Student: The surface this binder covers is a patch of helices, short stretches of strand and loops, where aromatic side chains lie among polar groups. It belongs to a Panacea domain-containing protein from Adlercreutzia.

The target sequence is: MANIFDVAEFILNDLDTSSTMKLQKIIFYSHAYHLVHYGSPLVNSRVEAWANGPVFPELFSKHRHSFVVAHGHFAPYAPGEKLTTSEVVSIRRALQAFRSKTGSELSELTHSEVPWVKAREGLSPSARSHNEITNAAIRSFYAVGTGANPLFAAR

The starting minibinder, 67 residues long, is: NQLEEIVDSIAQAAEYYGVDVRPGVKEIKKLLKKAKKTGDPEIIKEILKLLAKVLKLIAKARKKEKR

Here is the predicted structure of the unmutated complex.
């Protein structure tokens, strides 16, 4: 299990810069991949079902004043611990699937998937929410694979 | 498109601060598609005016948080 700020810095080392929306979604999908393929969380941070898709509020608190972040932005908060093989694989698979996608495209993808949809049940599309998307809900949905999500499609 | 990425992140920040910027963001995205199709630089000026309005709303909410 990794610290979310080390994960964010690993992703930014690969991307150099990212919109904050895209960064949040790549971390979410890396976390989902690790849950499905390794049976444990990538990060210990809480996930919430915001109107624009899943968000890690712990991470958001450190980029709340930025719209784009560069490699090094989270270094003051990161322990600097090396990621394990399973953690690196999970992040690299998410990057392979999504590096060419916009944050908006990833947000729309999450809107079509049960973990976000169920956490938003009964809410208007724009409602502000802190409802949790649990690791169990994430693992349960993505384990069966979907043709619409390239990270979890059959290869 | 870097501008679309920035607009997306602005919407995410507005959500954090509890500011409804959906009408402004929707119009900006519509104008971005039109600018890409037509190449009309006057559409870029209109987009910048809307962006300034959205950013002002977020900045106001950020000041309340720091108080």
């Amino acid at each position: 299990m990794a610290n979310i700020f080390d994960v964010a810095e690993f992703i930014l080392n690969d991307l150099d810069t990212s919109s904050t929306m895209k960064l949040q979604k790549i971390i979410f999908y890396s976390h989902a991949y690790h849950l499905v393929h390794y049976g444990s969380p990538l990060v210990n941070s809480r996930v919430e079902a915001w109107a624009n898709g899943p968000v890690f509020p712990e991470l958001f608190s450190k980029h709340r004043h930025s719209f784009v972040v560069a490699h090094g932005h989270f270094a003051p908060y990161a322990p600097g611990e090396k990621l394990t093989t399973s953690e690196v694989v999970s992040i690299r698979r998410a990057l392979q699937a999504f590096r060419s996608k916009t944050g908006s495209e990833l947000s729309e993808l999450t809107h079509s998937e049960v973990p976000w949809v169920k956490a938003r049940e009964g809410l208007s599309p724009s409602a502000r929410s802190h409802n949790e998307i649990t690791n169990a809900a994430i693992r349960s949905f993505y384990a069966v694979g979907t043709g619409a999500n390239p990270l979890f499609a059959a290869r | 498109n870097q501008l679309e990425e920035i607009v997306d992140s602005i919407a995410q920040a507005a959500e954090y601060y509890g500011v409804d910027v959906r009408p402004g963001v929707k119009e900006i995205k519509k104008l971005l598609k039109k600018a890409k199709k037509t190449g009309d630089p006057e559409i870029i000026k209109e987009i910048l005016k809307l962006l300034a309005k959205v950013l002002k709303l977020i900045a106001k909410a950020r000041k309340k948080e720091k108080r």

How do they meet?

Tutor: All structures and outcomes here are predicted computationally, not measured by experiment. The binder's first helix makes most of the contacts, running from target Ser19 and Gly103, past Met21 and Phe67, to Trp50 and Arg64. Its second helix touches target Ser126, and its third reaches target His65 and Phe67. Each round modifies the best design so far, the reference, and is compared with it.

Student: The first round is Arg22→Thr + Arg62→Gln. Binder Arg22, in the second helix, hydrogen-bonds to target Ser126, and Arg62, in the third, to target His65. What happens?

Tutor: The pair is expected to help and enters the reference. Both hydrogen bonds go: Thr22 only grazes target Ser126, while Gln62 still rests against target His65. Binder Asp8 gains a hydrogen bond to target Ser104, and binder Gln12 loses those to target Thr20 and Met21. These contacts don't readily explain the gain, and neither swap can be credited alone.

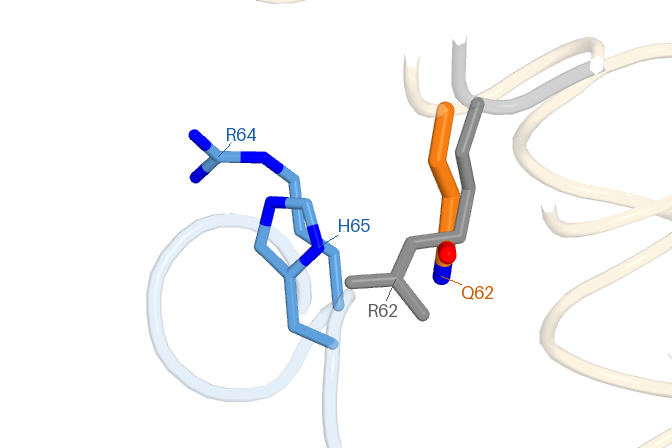
Arg62→Gln beside target Arg64 and His65, with the old side chain gray, the new one orange and target residues blue. Throughout, dashed lines are the polar contacts of just the one model drawn; only those that persist from model to model count as bonds in the text.

Student: What about Glu4→Arg + Tyr17→His, both in the first helix? Glu4 brushes target Ser104, and Tyr17 lies against target Arg64.

Tutor: That design is predicted to bind worse, and it has no reliable placement on the target. A smaller ring may cover target Arg64 less well, but the charge reversal could also be responsible.

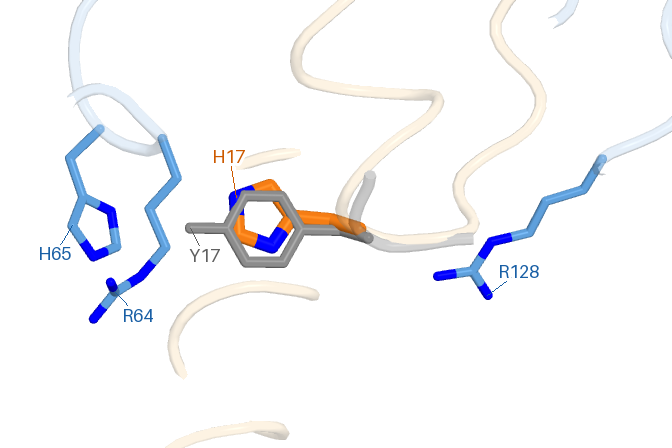
Tyr17→His with target Arg64, His65 and Arg128.

Student: Leu55, in the binder's third helix, touches target Phe67. How does Leu55→Asn fare?

Tutor: It is expected to hurt, so leucine stays. The bound arrangement becomes uncertain, but a polar amide is plausibly a poorer partner for a phenyl ring than leucine's hydrocarbon.

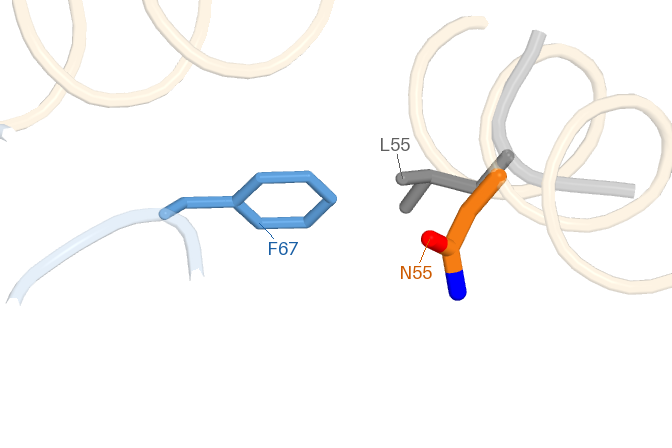
Leu55→Asn beside target Phe67.

Student: And Glu5→Thr? This first-helix glutamate hydrogen-bonds to target Ser19 and the backbone of Gly103, and touches target Thr102.

Tutor: By the model, it is far less likely to bind, and no convincing complex emerges. Threonine is short and uncharged, so it probably cannot replace a carboxylate accepting hydrogen bonds there.

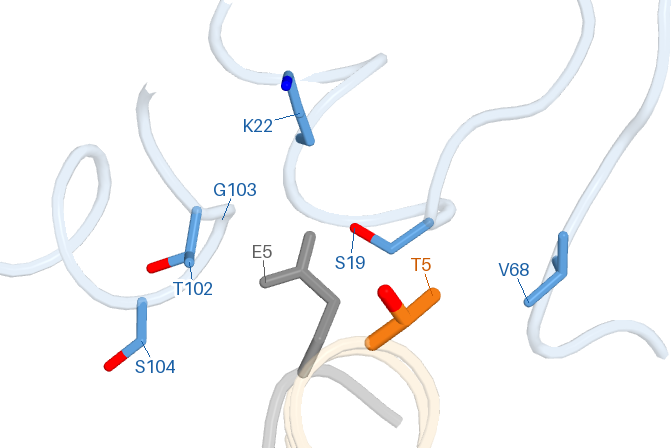
Glu5→Thr among target Ser19, Thr102, Gly103 and Ser104.

Student: What does Tyr17→Gln do, where the binder's ring rests on target Arg64?

Tutor: It is expected to hurt badly, leaving the binder's position unresolved. Aromatic faces stack well against arginine, and a flexible amide likely offers too little of that surface.

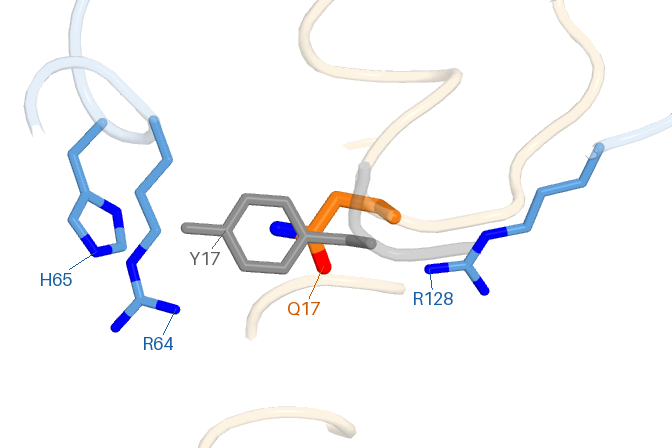
Tyr17→Gln near target Arg64, His65 and Arg128.

Student: Glu15, in the first helix, touches target Trp50 and Ala51. It hydrogen-bonds to target Asn52 and the Ala51 backbone, and through its own backbone to target Arg128. What of Glu15→Phe?

Tutor: Predicted binding is worse, with no trustworthy geometry to inspect. A phenyl side chain cannot make glutamate's hydrogen bonds, and any contact with target Trp50 apparently fails to compensate.

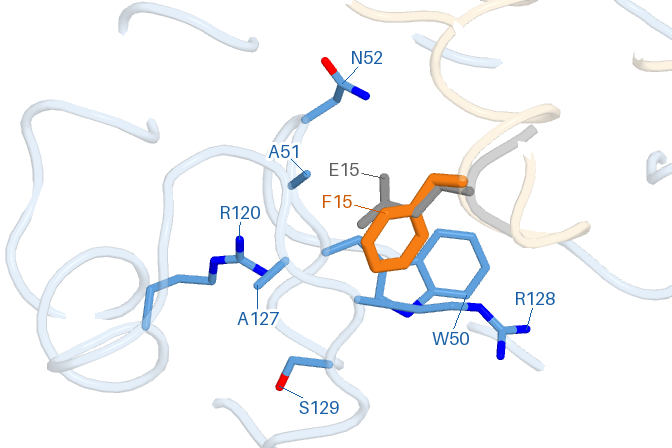
Glu15→Phe with target Trp50, Ala51, Asn52 and Arg128.

Student: Its neighbor Tyr16 sits against target Trp50, Phe60 and Arg64, with its backbone bonded to target Arg128. How does Tyr16→Phe compare?

Tutor: It is predicted to bind worse, though phenylalanine keeps those contacts. Binder Asp8 moves its hydrogen bond to the backbone of target Ser104 and touches target Met21, while binder Gln12 regains its bond to target Thr20. The hydroxyl seems to matter, but the contacts don't show why.

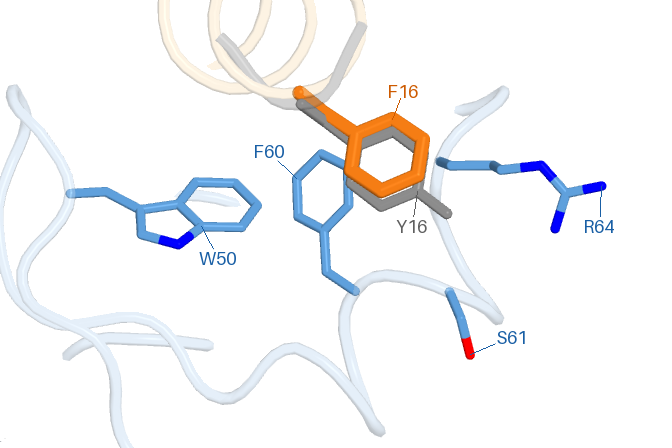
Tyr16→Phe among target Trp50, Phe60, Ser61 and Arg64.

Student: And Tyr17→Met, again replacing the binder's ring on target Arg64?

Tutor: The model makes it far less likely to bind and cannot place it with confidence. Methionine is hydrophobic, so greasiness alone seems insufficient here, and a flat ring is probably what counts.

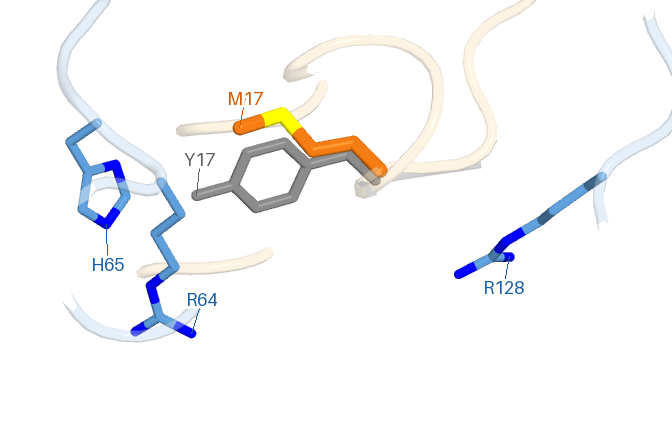
Tyr17→Met beside target Arg64, His65 and Arg128.

Student: Gln12, in the first helix, touches target Met21 and Phe60. What comes of Gln12→Met?

Tutor: This swap is expected to help and joins the reference. Met12 keeps both partners and also reaches target Thr20, Gln24, Trp50 and Val55, although binder Ser9 loses its hydrogen bond to the target Phe67 backbone. The glutamine's hydrogen bonds are already absent after the first round, so a flexible nonpolar chain probably fills this largely hydrophobic pocket at little cost.

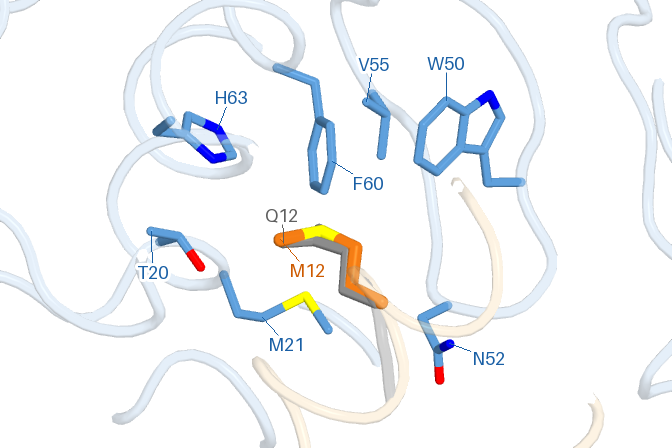
Gln12→Met among target Thr20, Met21, Trp50, Val55 and Phe60.

Student: What about Glu5→Asp? Binder Glu5 still meets target Ser19, Thr102 and the Gly103 backbone.

Tutor: It is predicted to bind better and is carried forward. Asp5 keeps the hydrogen bonds to target Ser19 and Gly103 and adds one to the target Ser104 backbone. The backbone of binder Glu4 also bonds to that serine. The shorter carboxylate likely fits more snugly at the start of this target helix, where backbone NH groups welcome negative charge.

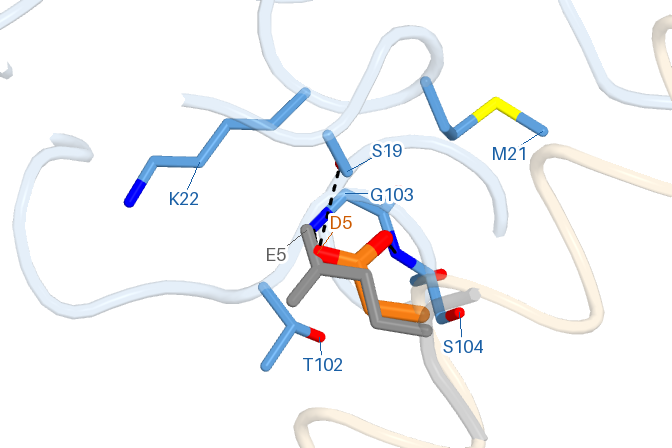
Glu5→Asp with target Ser19, Thr102, Gly103 and Ser104.

Student: Next is Asp5→Glu + Gln62→Met. Binder Asp5 has the bonds just described, and Gln62 leans on target His65.

Tutor: Together they are expected to hurt, so the reference stands. Glu5 holds target Ser19 but loses the bonds to the Gly103 and Ser104 backbone, while Met62 still touches target His65. Binder Ser9 gains bonds to the target backbone. The previous round points to position 5 as the cause, but methionine's share cannot be separated.

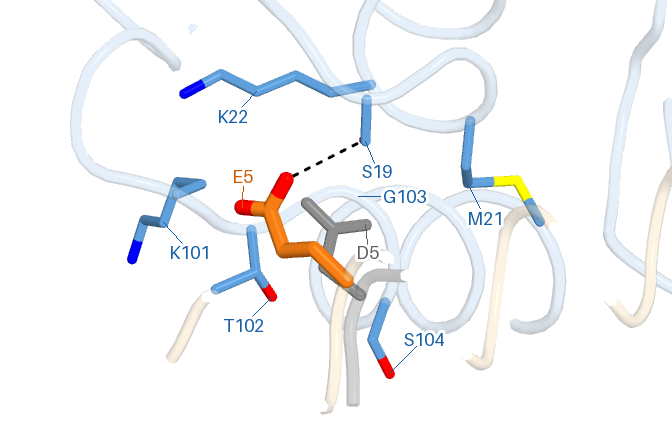
Asp5→Glu near target Ser19, Thr102, Gly103 and Ser104.

Student: Ala13, in the first helix, touches target Phe67. What does Ala13→Asp do?

Tutor: It is predicted to bind far worse. Asp13 contacts target Phe60 and Phe67 and hydrogen-bonds to the target His65 backbone, while binder Tyr17 no longer rests on target Arg64. Burying a charge beside aromatic rings probably costs more than the added contacts return.

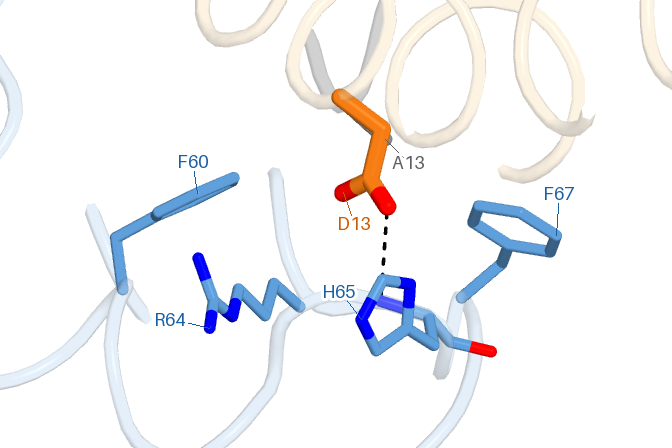
Ala13→Asp among target Phe60, Arg64, His65 and Phe67.

Student: And Glu15→Lys, where the binder's glutamate meets target Trp50, Ala51, Asn52 and Arg128?

Tutor: That design is far less likely to bind, by the model, and lacks a dependable bound structure. Lysine's charged tip cannot accept hydrogen bonds from the loop, and target Arg128 may repel it.

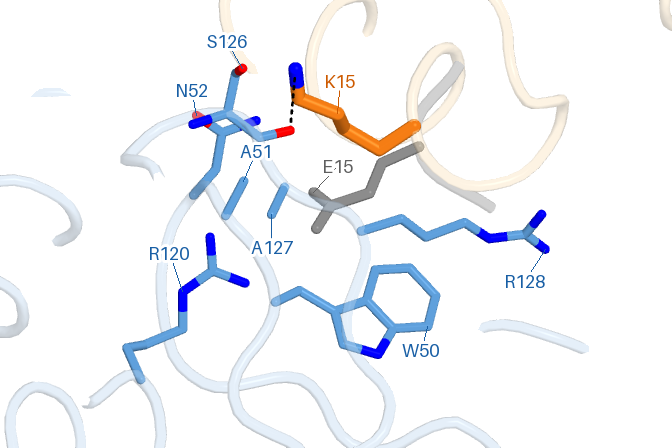
Glu15→Lys with target Trp50, Ala51, Asn52, Arg120 and Arg128.

Student: Ala59, in the third helix, has no lasting contact with the target. What about Ala59→Arg?

Tutor: Predicted binding is about the same, and the swap is not kept. Arginine finds no stable partner either, which likely explains it.

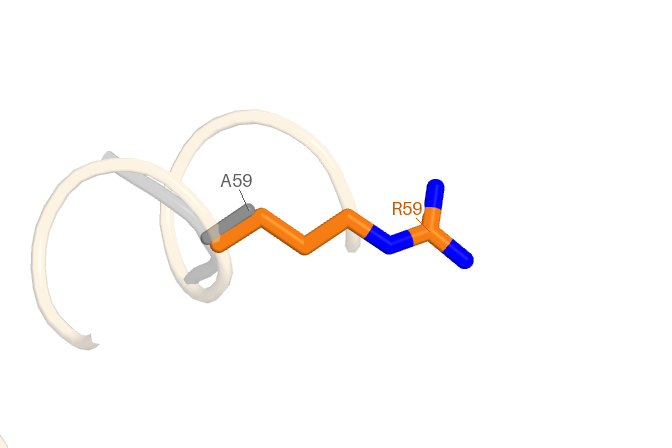
Ala59→Arg, with no target residue near enough to draw.

Student: In the current reference, binder Tyr17 rests on target Arg64 and hydrogen-bonds to target His65. How does Tyr17→Trp fare?

Tutor: It is expected to help and becomes part of the reference. Trp17 lies against both residues and hydrogen-bonds to the target Arg64 backbone, while binder Glu15 gains a bond to the target Asn52 backbone. The indole offers a broad face and an NH donor. A preference for large aromatics would also fit the results with histidine, glutamine and methionine.

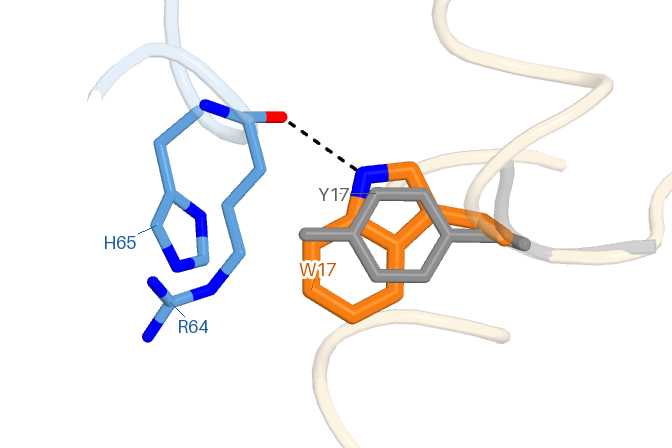
Tyr17→Trp beside target Arg64 and His65.

Student: What about Leu55→Tyr, where the binder's leucine meets target Phe67?

Tutor: It is predicted to bind far worse. Tyr55 still touches target Phe67, so the contacts leave the loss unexplained. Perhaps tyrosine is too bulky or too polar for this spot.

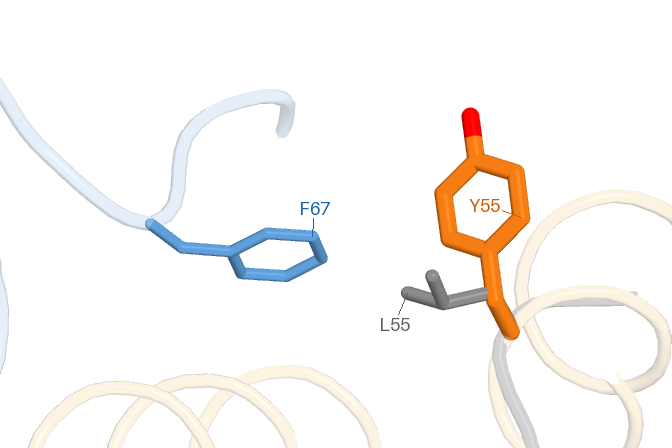
Leu55→Tyr next to target Phe67.

Student: Ala59→Arg comes up again, now with Trp17 in the binder. The alanine still has no regular target partner.

Tutor: Again the expected effect is neutral, and alanine stays. The arginine still makes no persistent contact.

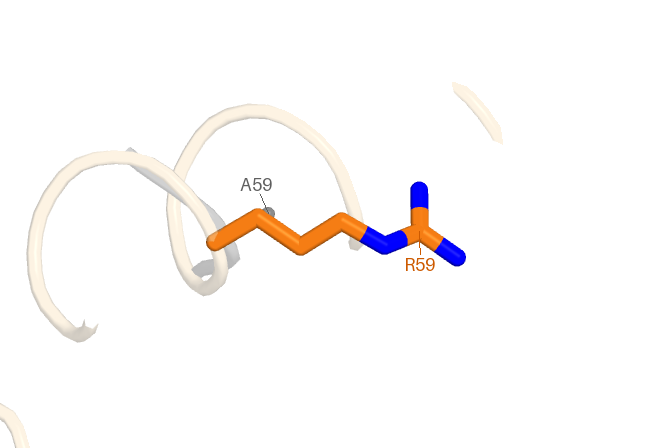
Ala59→Arg, without any target residue in drawing range.

Student: And Ile43→Val? That third-helix isoleucine has no consistent contact with the target.

Tutor: Binding is predicted to be essentially unchanged, so the reference holds. Valine also stays out of the interface, and the slightly smaller side chain seems tolerated.

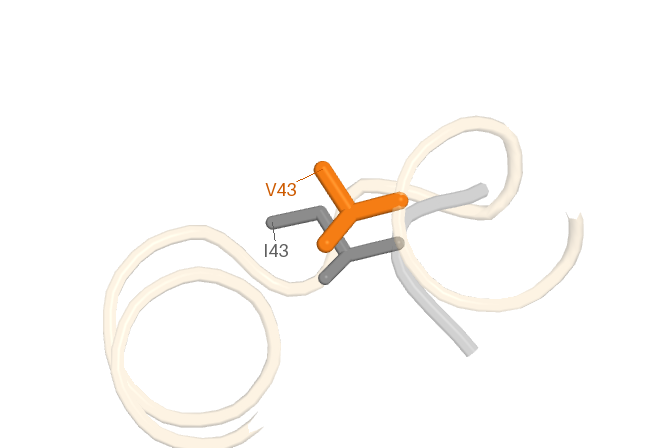
Ile43→Val, with no target residue close enough to show.

Student: Which design comes out best overall?

Tutor: The one carrying Glu5→Asp + Gln12→Met + Tyr17→Trp + Arg22→Thr + Arg62→Gln. It is predicted to bind far better than the start, with a confidently modelled interface that also includes a salt bridge from binder Glu65 to target Arg64.

Its sequence is: NQLEDIVDSIAMAAEYWGVDVTPGVKEIKKLLKKAKKTGDPEIIKEILKLLAKVLKLIAKAQKKEKR

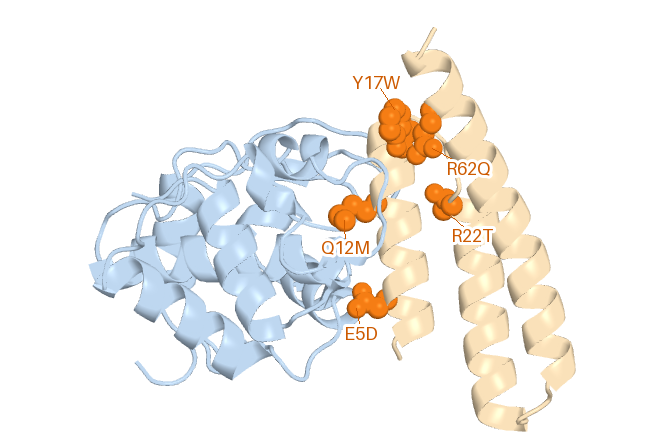
The whole final complex, with the target pale blue, the binder pale orange and side chains that differ from the start as orange spheres.

Student: So what does this target want from a binder?

Tutor: The predictions favor a first helix with a nonpolar center between acidic anchors. Binder position 5 does best with a short carboxylate, aspartate, facing target Ser19 and the Gly103 and Ser104 backbone. Position 15 favors glutamate for the target loop at Ala51 and Asn52. Between them, methionine at 12 fills the pocket around target Met21, Trp50, Val55 and Phe60, and alanine at 13 fits against target Phe67.

Further along, the predictions prefer tyrosine to phenylalanine at 16, and a large aromatic at 17, ideally tryptophan, against target Arg64 and His65. From the third helix, leucine at 55 suits target Phe67. Binder Thr22 and Gln62 are supported only as a pair, and the swaps at 43 and 59 make little difference.

By the model, the things to avoid are losing either acidic anchor, especially for threonine at 5 or a positive charge at 15, burying an acid at 13, giving up the ring at 17, and putting a polar or bulky side chain at 55.